# A nanobody against a phage C-terminal domain protein

The binder covers a helical patch of polar and hydrophobic side chains on its target, a conserved phage C-terminal domain-containing protein from Periweissella fabaria. All structures and binding outcomes here are computed, and none comes from an experiment.

Target sequence: MNSEQSTDRNQEACTQIITHLNAKTGRRYNPKAISTRKLLNARLQEGYQVEDFIKVIDTKVSHWLNDEKYNMYLRPGTLFGAKFDNYINENVSNSDKRNGSCSDEEVWYE

Starting nanobody: EVQLVESGGGTVQPGGSLRLSCEVSGTFSFIYRMGWDRQAPGKQRELVATITFTNEINYADSVKGRFAISRDKDKNTVYLEMNNLKPEDTAVYYCDVEVLRRGTPGLVRSWGQGTQVTVSS

Co-folded model of the target and the binder:
Amino acid sequence: MNSEQSTDRNQEACTQIITHLNAKTGRRYNPKAISTRKLLNARLQEGYQVEDFIKVIDTKVSHWLNDEKYNMYLRPGTLFGAKFDNYINENVSNSDKRNGSCSDEEVWYE
Amino acid sequence: EVQLVESGGGTVQPGGSLRLSCEVSGTFSFIYRMGWDRQAPGKQRELVATITFTNEINYADSVKGRFAISRDKDKNTVYLEMNNLKPEDTAVYYCDVEVLRRGTPGLVRSWGQGTQVTVSS
């Protein structure tokens, strides 16, 4: 596939991901912002799918949206940056709750 | 604008089945969520079922186990299979979609014209 076709698919994915973030947070992040596209494209290149981003958004919204201190971190730079791998693995931890972890409140600052 | 075309309504006896369809057309970037509302005479419109672009599904409690929602992404069409229909399911059923329009920062919700479903003995 040439680079134009790859760019179109990545742009569609970026639009879907940021539309979902905006819907869940009530914010108006621009899916075409250069910094946002760089973050999302980097994660997509690592093999993550749109569904992975949706799960991270849903999980972190559930943790942070109604938290006066942490709701400000519901933004592309935090969610889709260097900590993305950590956040995606929080979604897998439903089975790990049986391990007696007491810190669902573990939060990563960027 | 988006246009919504519903079909598949009609009259059936209690215990019967119907399948509703809604095709979405017009200018938009993508369809975020599709679904069905209904409104019985004298009642408020209520949400019946939704399906998102990632295939996450939600049903009203009154229809769980009897109704099944699905979509065809390539045809921009949502379906509602209605089984074991009851008189209380009698209503106008509306296609209910949220789309991202080109050039707008947010989702726009649109409803179709509605299709009558009547369950009577």
């Amino acid at each position: 596939m040439n680079s134009e076709q790859s760019t179109d698919r990545n742009q569609e994915a970026c639009t879907q991901i940021i539309t979902h973030l905006n819907a869940k947070t009530g914010r108006r992040y621009n899916p075409k912002a250069i910094s946002t596209r760089k973050l999302l494209n980097a994660r997509l290149q690592e093999g993550y799918q749109v569904e992975d981003f949706i799960k991270v958004i849903d999980t972190k919204v559930s943790h942070w949206l109604n938290d006066e201190k942490y709701n400000m971190y519901l933004r592309p730079g935090t969610l889709f940056g260097a900590k993305f791998d950590n956040y995606i693995n929080e979604n897998v931890s439903n089975s790990d709750k049986r391990n007696g972890s007491c810190s669902d409140e573990e939060v990563w600052y960027e | 604008e988006v246009q919504l075309v519903e079909s598949g309504g009609g009259t059936v006896q209690p215990g019967g089945s119907l399948r509703l369809s809604c095709e979405v057309s017009g200018t938009f970037s993508f369809i975020y969520r599709m679904g069905w509302d209904r409104q019985a005479p004298g009642k408020q419109r209520e949400l019946v079922a939704t399906i998102t672009f990632t295939n996450e599904i939600n049903y009203a409690d009154s229809v769980k186990g009897r109704f099944a929602i699905s979509r065809d992404k390539d045809k921009n069409t949502v379906y509602l299979e209605m089984n074991n229909l009851k008189p209380e399911d009698t209503a106008v059923y509306y296609c209910d979609v949220e789309v991202l329009r080109r050039g707008t920062p947010g989702l726009v919700r649109s409803w179709g014209q509605g299709t009558q479903v009547t369950v009577s003995s």

Numbering runs sequentially along each chain, without an antibody scheme. Swaps are always in the binder, whose binding loops are CDR1, CDR2 and CDR3.

At the start, binder Phe30 rests on target Thr15, Gln16 and Thr19, and binder Tyr32 hydrogen-bonds to target His20. Binder Phe53 lies against target Gln16 and Ile54, and binder Leu107 against target Thr19.

## CDR2 and CDR3

What happens on changing asparagine 58 to lysine in CDR2?

The variant ranks about level with the starting design, which stays in place. Neither side chain makes lasting contact with the target, so the added charge apparently has no partner in this pose.

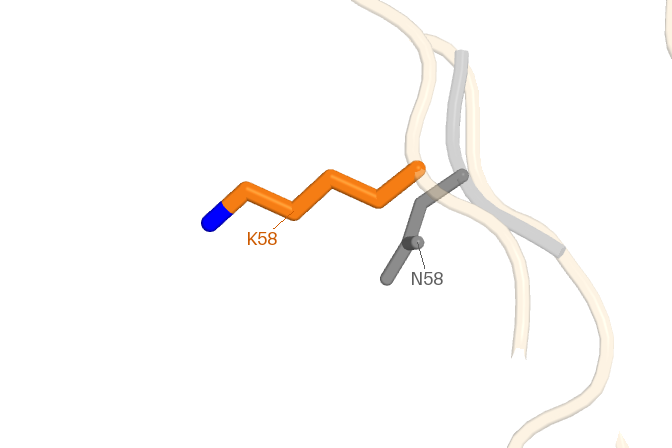
Asparagine 58 to lysine, with the old side chain gray and the new one orange; target residues, blue in these close-ups, are too distant to appear. Only one of the repeated predictions is pictured each time, with dashes for its possible hydrogen bonds; the text goes by what most predictions agree on, which may be fewer bonds.

What if asparagine 58 to lysine comes with threonine 54 to isoleucine in CDR2 and glycine 106 to leucine in CDR3?

This combination is expected to enhance affinity, and all three swaps carry forward. Thr54 only grazed target Ile54, whereas the binder's isoleucine packs against it and target Glu51. Leu106 and its neighbor Pro105 now meet target Arg28, while Lys58 remains unengaged. Added hydrophobic contact is a plausible cause, since even charged residues offer carbon stems to pack against.

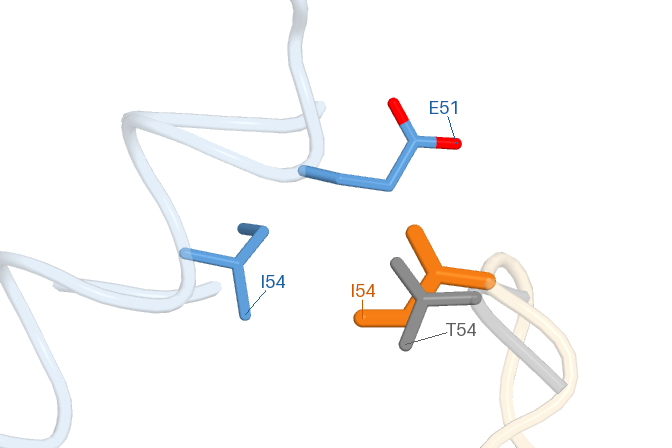
Threonine 54 to isoleucine, beside target Glu51 and Ile54.

How do isoleucine 54 to threonine, leucine 100 to tyrosine and proline 105 to glycine fare together?

They rank lower than the best design so far. In CDR3, Tyr100 covers target Thr15 and Thr19, which leucine only brushed. However, binder position 54 loses target Glu51, position 105 loses target Arg28, and Tyr32 leaves target Thr19. These losses seem to outweigh the new ring's contacts.

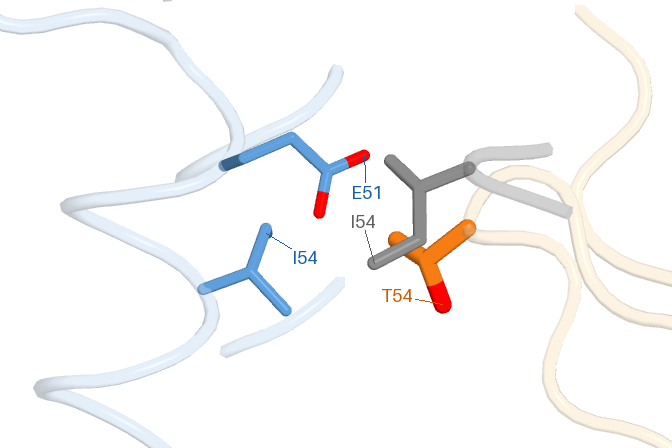
Isoleucine 54 to threonine, beside target Glu51 and Ile54.

## The aromatic residues and CDR3

What comes of tyrosine 32 to glycine in CDR1, phenylalanine 53 to tyrosine in CDR2 and leucine 106 to isoleucine?

The variant ranks far lower, with no reliable pose. Glycine removes a side chain that hydrogen-bonded to target His20 and covered target Thr19 and Ala23. The other swaps add a hydroxyl near target Ile54 and reshape the side chain facing target Arg28, so the blame cannot be assigned.

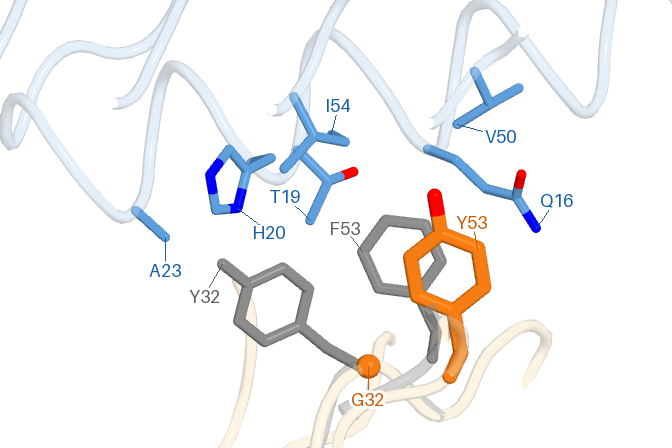
Phenylalanine 53 to tyrosine and tyrosine 32 to glycine, overlaid on the earlier pose near target Gln16, Thr19, His20 and Ile54.

What about phenylalanine 30 to leucine in CDR1, with leucine 100 to proline?

The pair is expected to reduce affinity sharply. Leu30 reaches the same target residues as the ring did (Thr15, Gln16 and Thr19), Pro100 just skims target Thr19, and binder Ile54 loses target Glu51. These modest changes hardly explain the drop, though proline may strain CDR3.

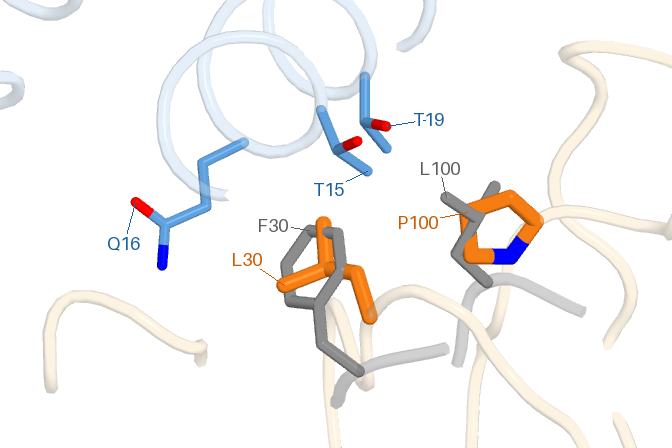
Phenylalanine 30 to leucine and leucine 100 to proline, near target Thr15, Gln16 and Thr19.

Where do tyrosine 32 to phenylalanine, leucine 100 to glycine and leucine 106 to tyrosine leave the design?

It ranks far lower, and its placement on the target becomes uncertain. Phenylalanine lacks the hydroxyl suited to bonding with target His20, glycine may loosen CDR3, and tyrosine adds bulk where leucine met target Arg28. Any of these could contribute.

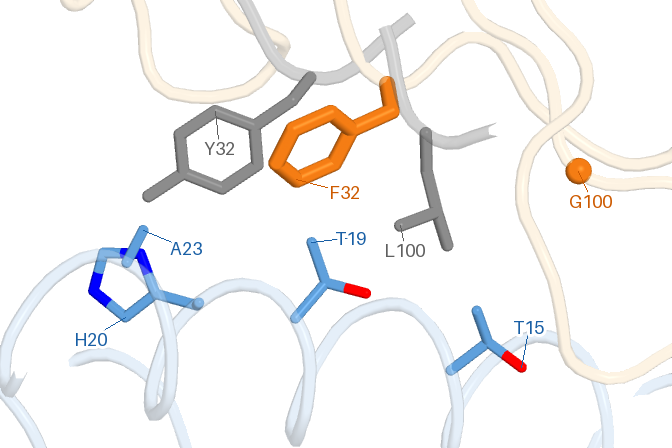
Tyrosine 32 to phenylalanine and leucine 100 to glycine, near target Thr15, Thr19, His20 and Ala23.

## Along CDR3, and back to CDR2

What follows from glutamate 98 to aspartate and arginine 102 to isoleucine, both in CDR3?

These swaps are expected to help, and both join the best design so far. The pose shifts, and Asp98 packs against and hydrogen-bonds to target Tyr109, where glutamate had no stable contact. Binder Arg33 also bonds to that tyrosine, Lys58 forms a salt bridge with target Glu105, and Leu100 settles on target Thr19. The shorter acid may fit the target's tail better, although position 102, which has no steady contact before or after, could act indirectly.

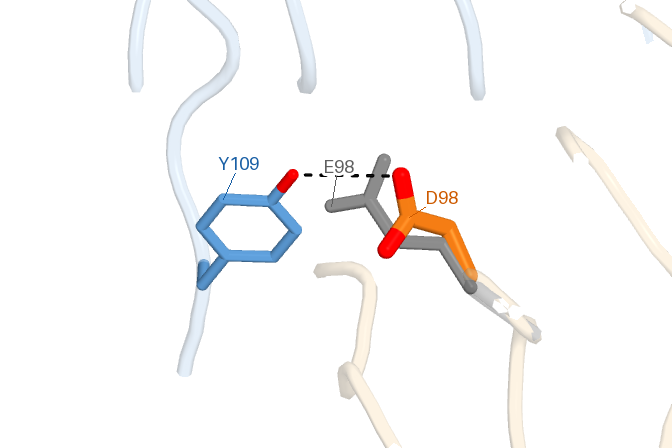
Glutamate 98 to aspartate beside target Tyr109, with the old binder overlaid on the new pose.

How does the design respond to isoleucine 54 to alanine and valine 108 to aspartate?

Predicted affinity is greatly reduced. Ala54 loses target Glu51 and scarcely reaches target Ile54. In CDR3, Val108 lay against target Glu110, but aspartate does not, perhaps because the two acids repel. The salt bridge from binder Lys58 also goes, as do the contacts of Leu100 with target Thr19 and Leu106 with target Asn22.

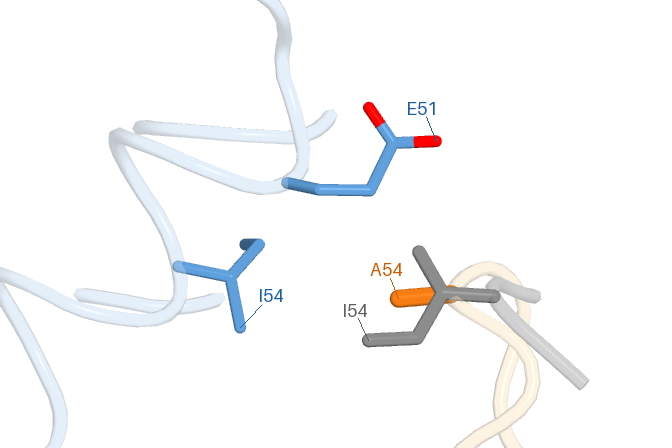
Isoleucine 54 to alanine, beside target Glu51 and Ile54.

What does proline 105 to phenylalanine do alone?

It is expected to enhance affinity and is carried forward. Binder position 105 keeps its backbone hydrogen bond to target Asn22, and its packing extends from target Arg28 to Asn30 and Pro31. A broad ring probably covers this loop better than proline can. Elsewhere, binder Leu47 and Lys58 pack against target Cys102, and Tyr59 forms a backbone hydrogen bond with it.

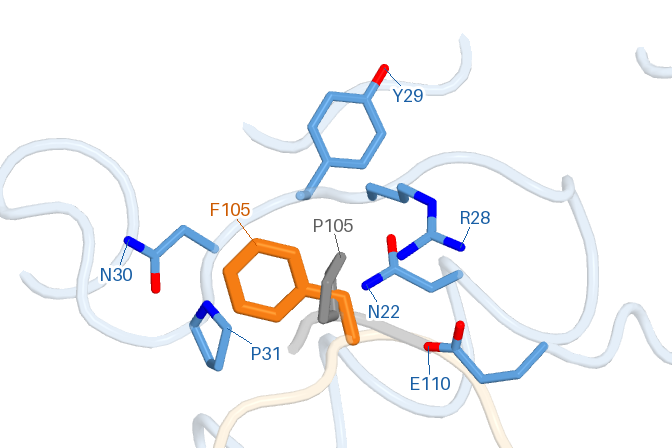
Proline 105 to phenylalanine, near target Asn22, Arg28, Asn30 and Pro31.

What is the effect of lysine 58 to asparagine, phenylalanine 105 to proline and leucine 106 to glycine?

Restoring these starting residues is expected to hurt. All three positions disengage, including 106, where leucine touched target Asn22, Arg28, Tyr109 and Glu110. Binder Lys73 also loses a salt bridge with target Glu12. The smaller side chains appear to leave both the target's loop and its tail less well held.

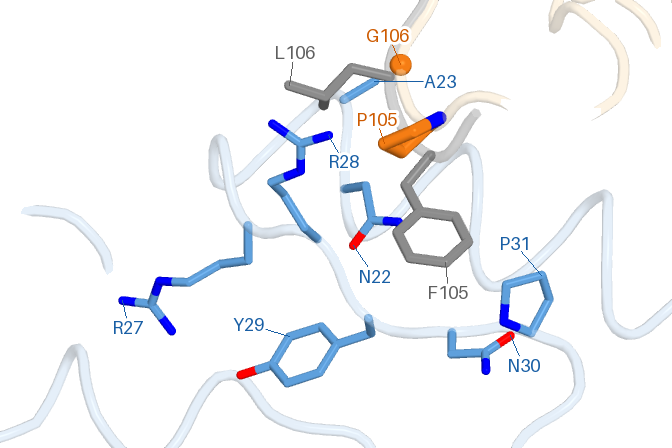
Leucine 106 to glycine and phenylalanine 105 to proline, near target Asn22, Arg28, Asn30 and Pro31.

## Residues facing the target's tail

How does tyrosine 59 to phenylalanine in CDR2 fare alongside leucine 107 to phenylalanine in CDR3?

The variant ranks much lower and has no dependable pose. Leu107 sat among target Thr19, Ala23 and Tyr109, bonding backbone to backbone with target Glu110, and a ring may crowd that space. Tyr59 bonded to target Cys102 through its backbone, which phenylalanine shares, but an effect of the missing hydroxyl cannot be excluded.

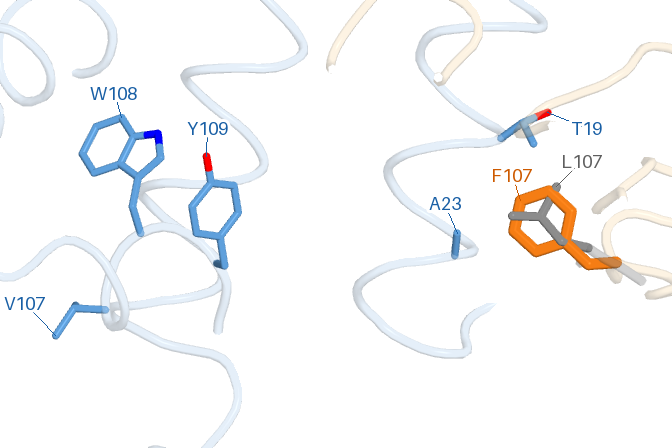
Leucine 107 to phenylalanine, near target Thr19, Ala23 and Tyr109.

What happens with arginine 33 to glutamine in CDR1 and valine 108 to leucine?

Together they are expected to hurt badly. Gln33 lacks arginine's hydrogen bond to target Tyr109, and Leu108 lacks valine's contact with target Glu110. In the shifted pose, binder Tyr32 gains target Ala23, but Lys58 leaves target Cys102 and Glu105 and approaches target Lys24, a potentially repulsive neighbor.

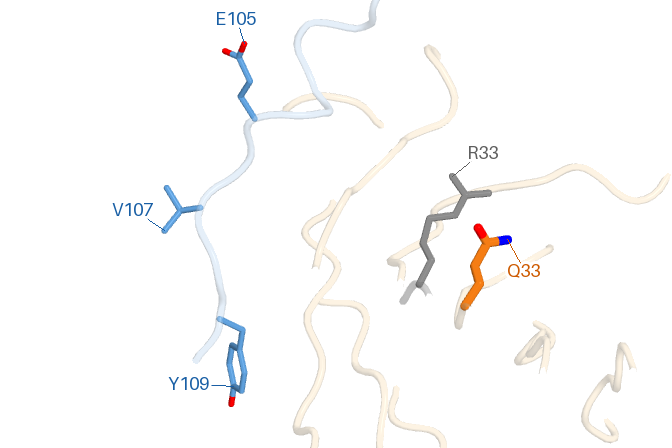
Arginine 33 to glutamine, near target Glu105, Val107 and Tyr109.

And arginine 33 to glutamine by itself?

It ranks lower than the best design so far, though less severely than the pair. The bond to target Tyr109 disappears, along with the contacts of binder Leu47, Lys58 and Tyr59 with target Cys102. Arginine's reach seems to help position the tail, and the comparison suggests that Leu108 adds a penalty of its own.

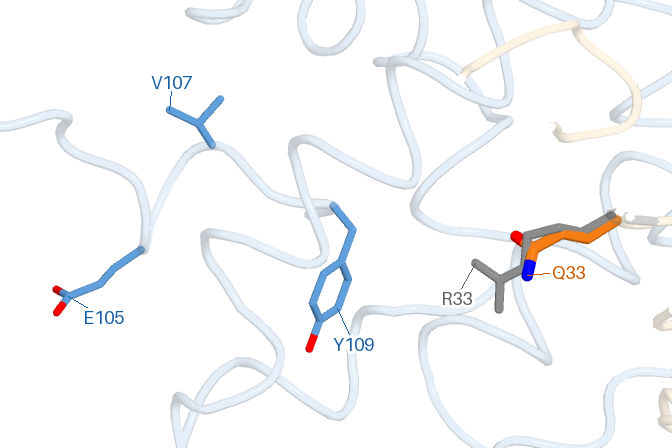
The lone swap of arginine 33 to glutamine, near target Glu105, Val107 and Tyr109.

What do threonine 104 to lysine and leucine 107 to glutamate bring to CDR3?

They are expected to reduce affinity steeply. Lys104 loses threonine's faint contact with target Glu110. Glu107 only grazes target Thr19 and Ala23 and lets go of target Tyr109 and Glu110. The pose moves, and binder Arg33 loses its hydrogen bond. A charge probably suits leucine's largely nonpolar niche poorly, though neither swap is isolated.

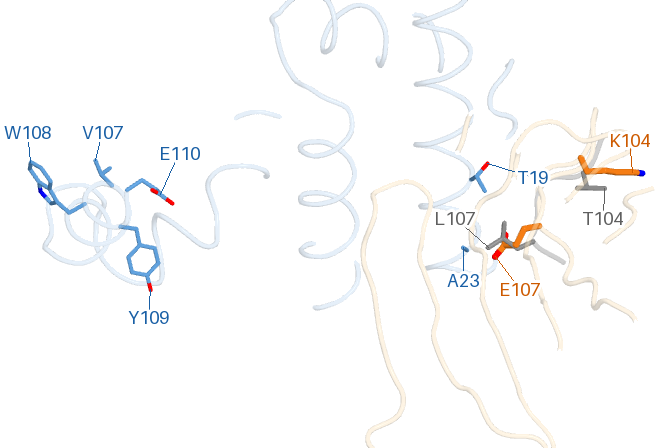
Leucine 107 to glutamate and threonine 104 to lysine, near target Thr19, Ala23, Tyr109 and Glu110.

## CDR2 and the middle of CDR3

How does phenylalanine 53 to proline turn out?

This single swap ranks far lower, leaving no trustworthy pose. Proline removes the aromatic ring that rested on target Gln16 and Ile54, and it may also distort CDR2.

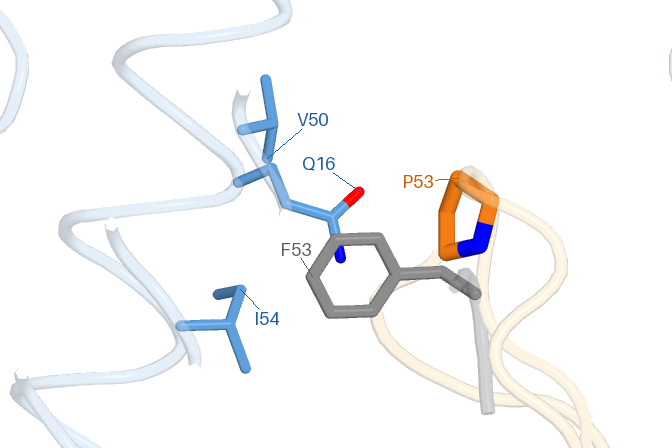
Phenylalanine 53 to proline, near target Gln16, Val50 and Ile54.

What about lysine 58 to asparagine and phenylalanine 105 to proline, with Leu106 retained?

The two reversions are expected to hurt. Asn58 loses target Ser101 and Glu105 and hardly touches target Cys102. Pro105 keeps target Asn22 and Arg28 but misses Asn30 and Pro31, and binder Leu106 loses its backbone bond to target Glu110. The result fits the earlier benefit of Phe105, so the share owed to Lys58 remains unclear.

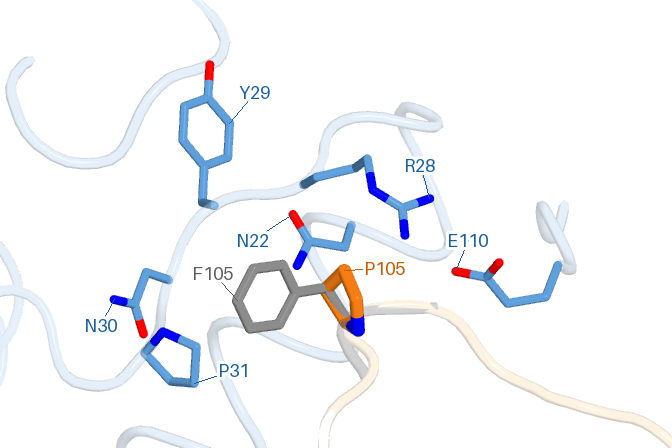
Phenylalanine 105 to proline, near target Asn22, Arg28, Asn30 and Pro31.

## What this target wants from a binder

The best design overall is the variant that introduced Phe105, which also carries Ile54, Lys58, Asp98, Ile102 and Leu106. It ranks far higher than the start, with a confidently modelled interface.

Final nanobody: EVQLVESGGGTVQPGGSLRLSCEVSGTFSFIYRMGWDRQAPGKQRELVATITFINEIKYADSVKGRFAISRDKDKNTVYLEMNNLKPEDTAVYYCDVDVLRIGTFLLVRSWGQGTQVTVSS

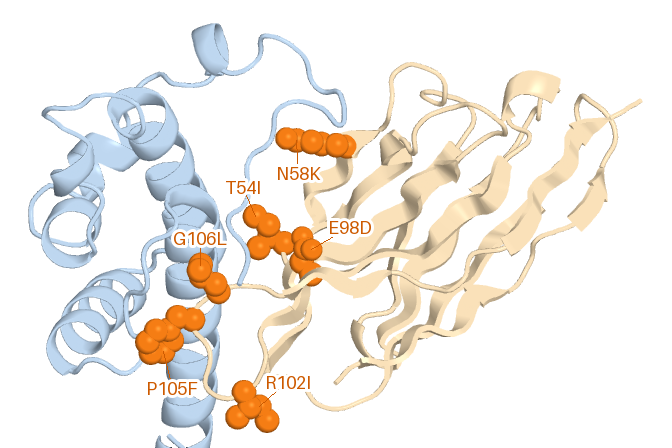
The final complex, with the target pale blue, the binder pale orange and side chains that differ from the start as orange spheres.

On the target's helices, the predictions favor aromatic binder residues at 30, 32 and 53, with Tyr32 bonding to target His20, and hydrophobic Ile54 and Leu100 alongside. On the target loop around Arg28, they favor a ring at binder position 105 next to Leu106.

At the target's tail, they favor binder Arg33 and Asp98 bonding to target Tyr109, Lys58 pairing with target Glu105, and nonpolar Leu107 and Val108. Single swaps support Arg33, Phe53 and Phe105 most directly, while the other preferences rest on contacts and combined swaps.

The predictions argue against proline at binder position 53, glutamine at 33 and giving up the ring at 105. More tentatively, they disfavor shrinking 32, 54 or 106, and placing acids or bulkier side chains at 107 and 108.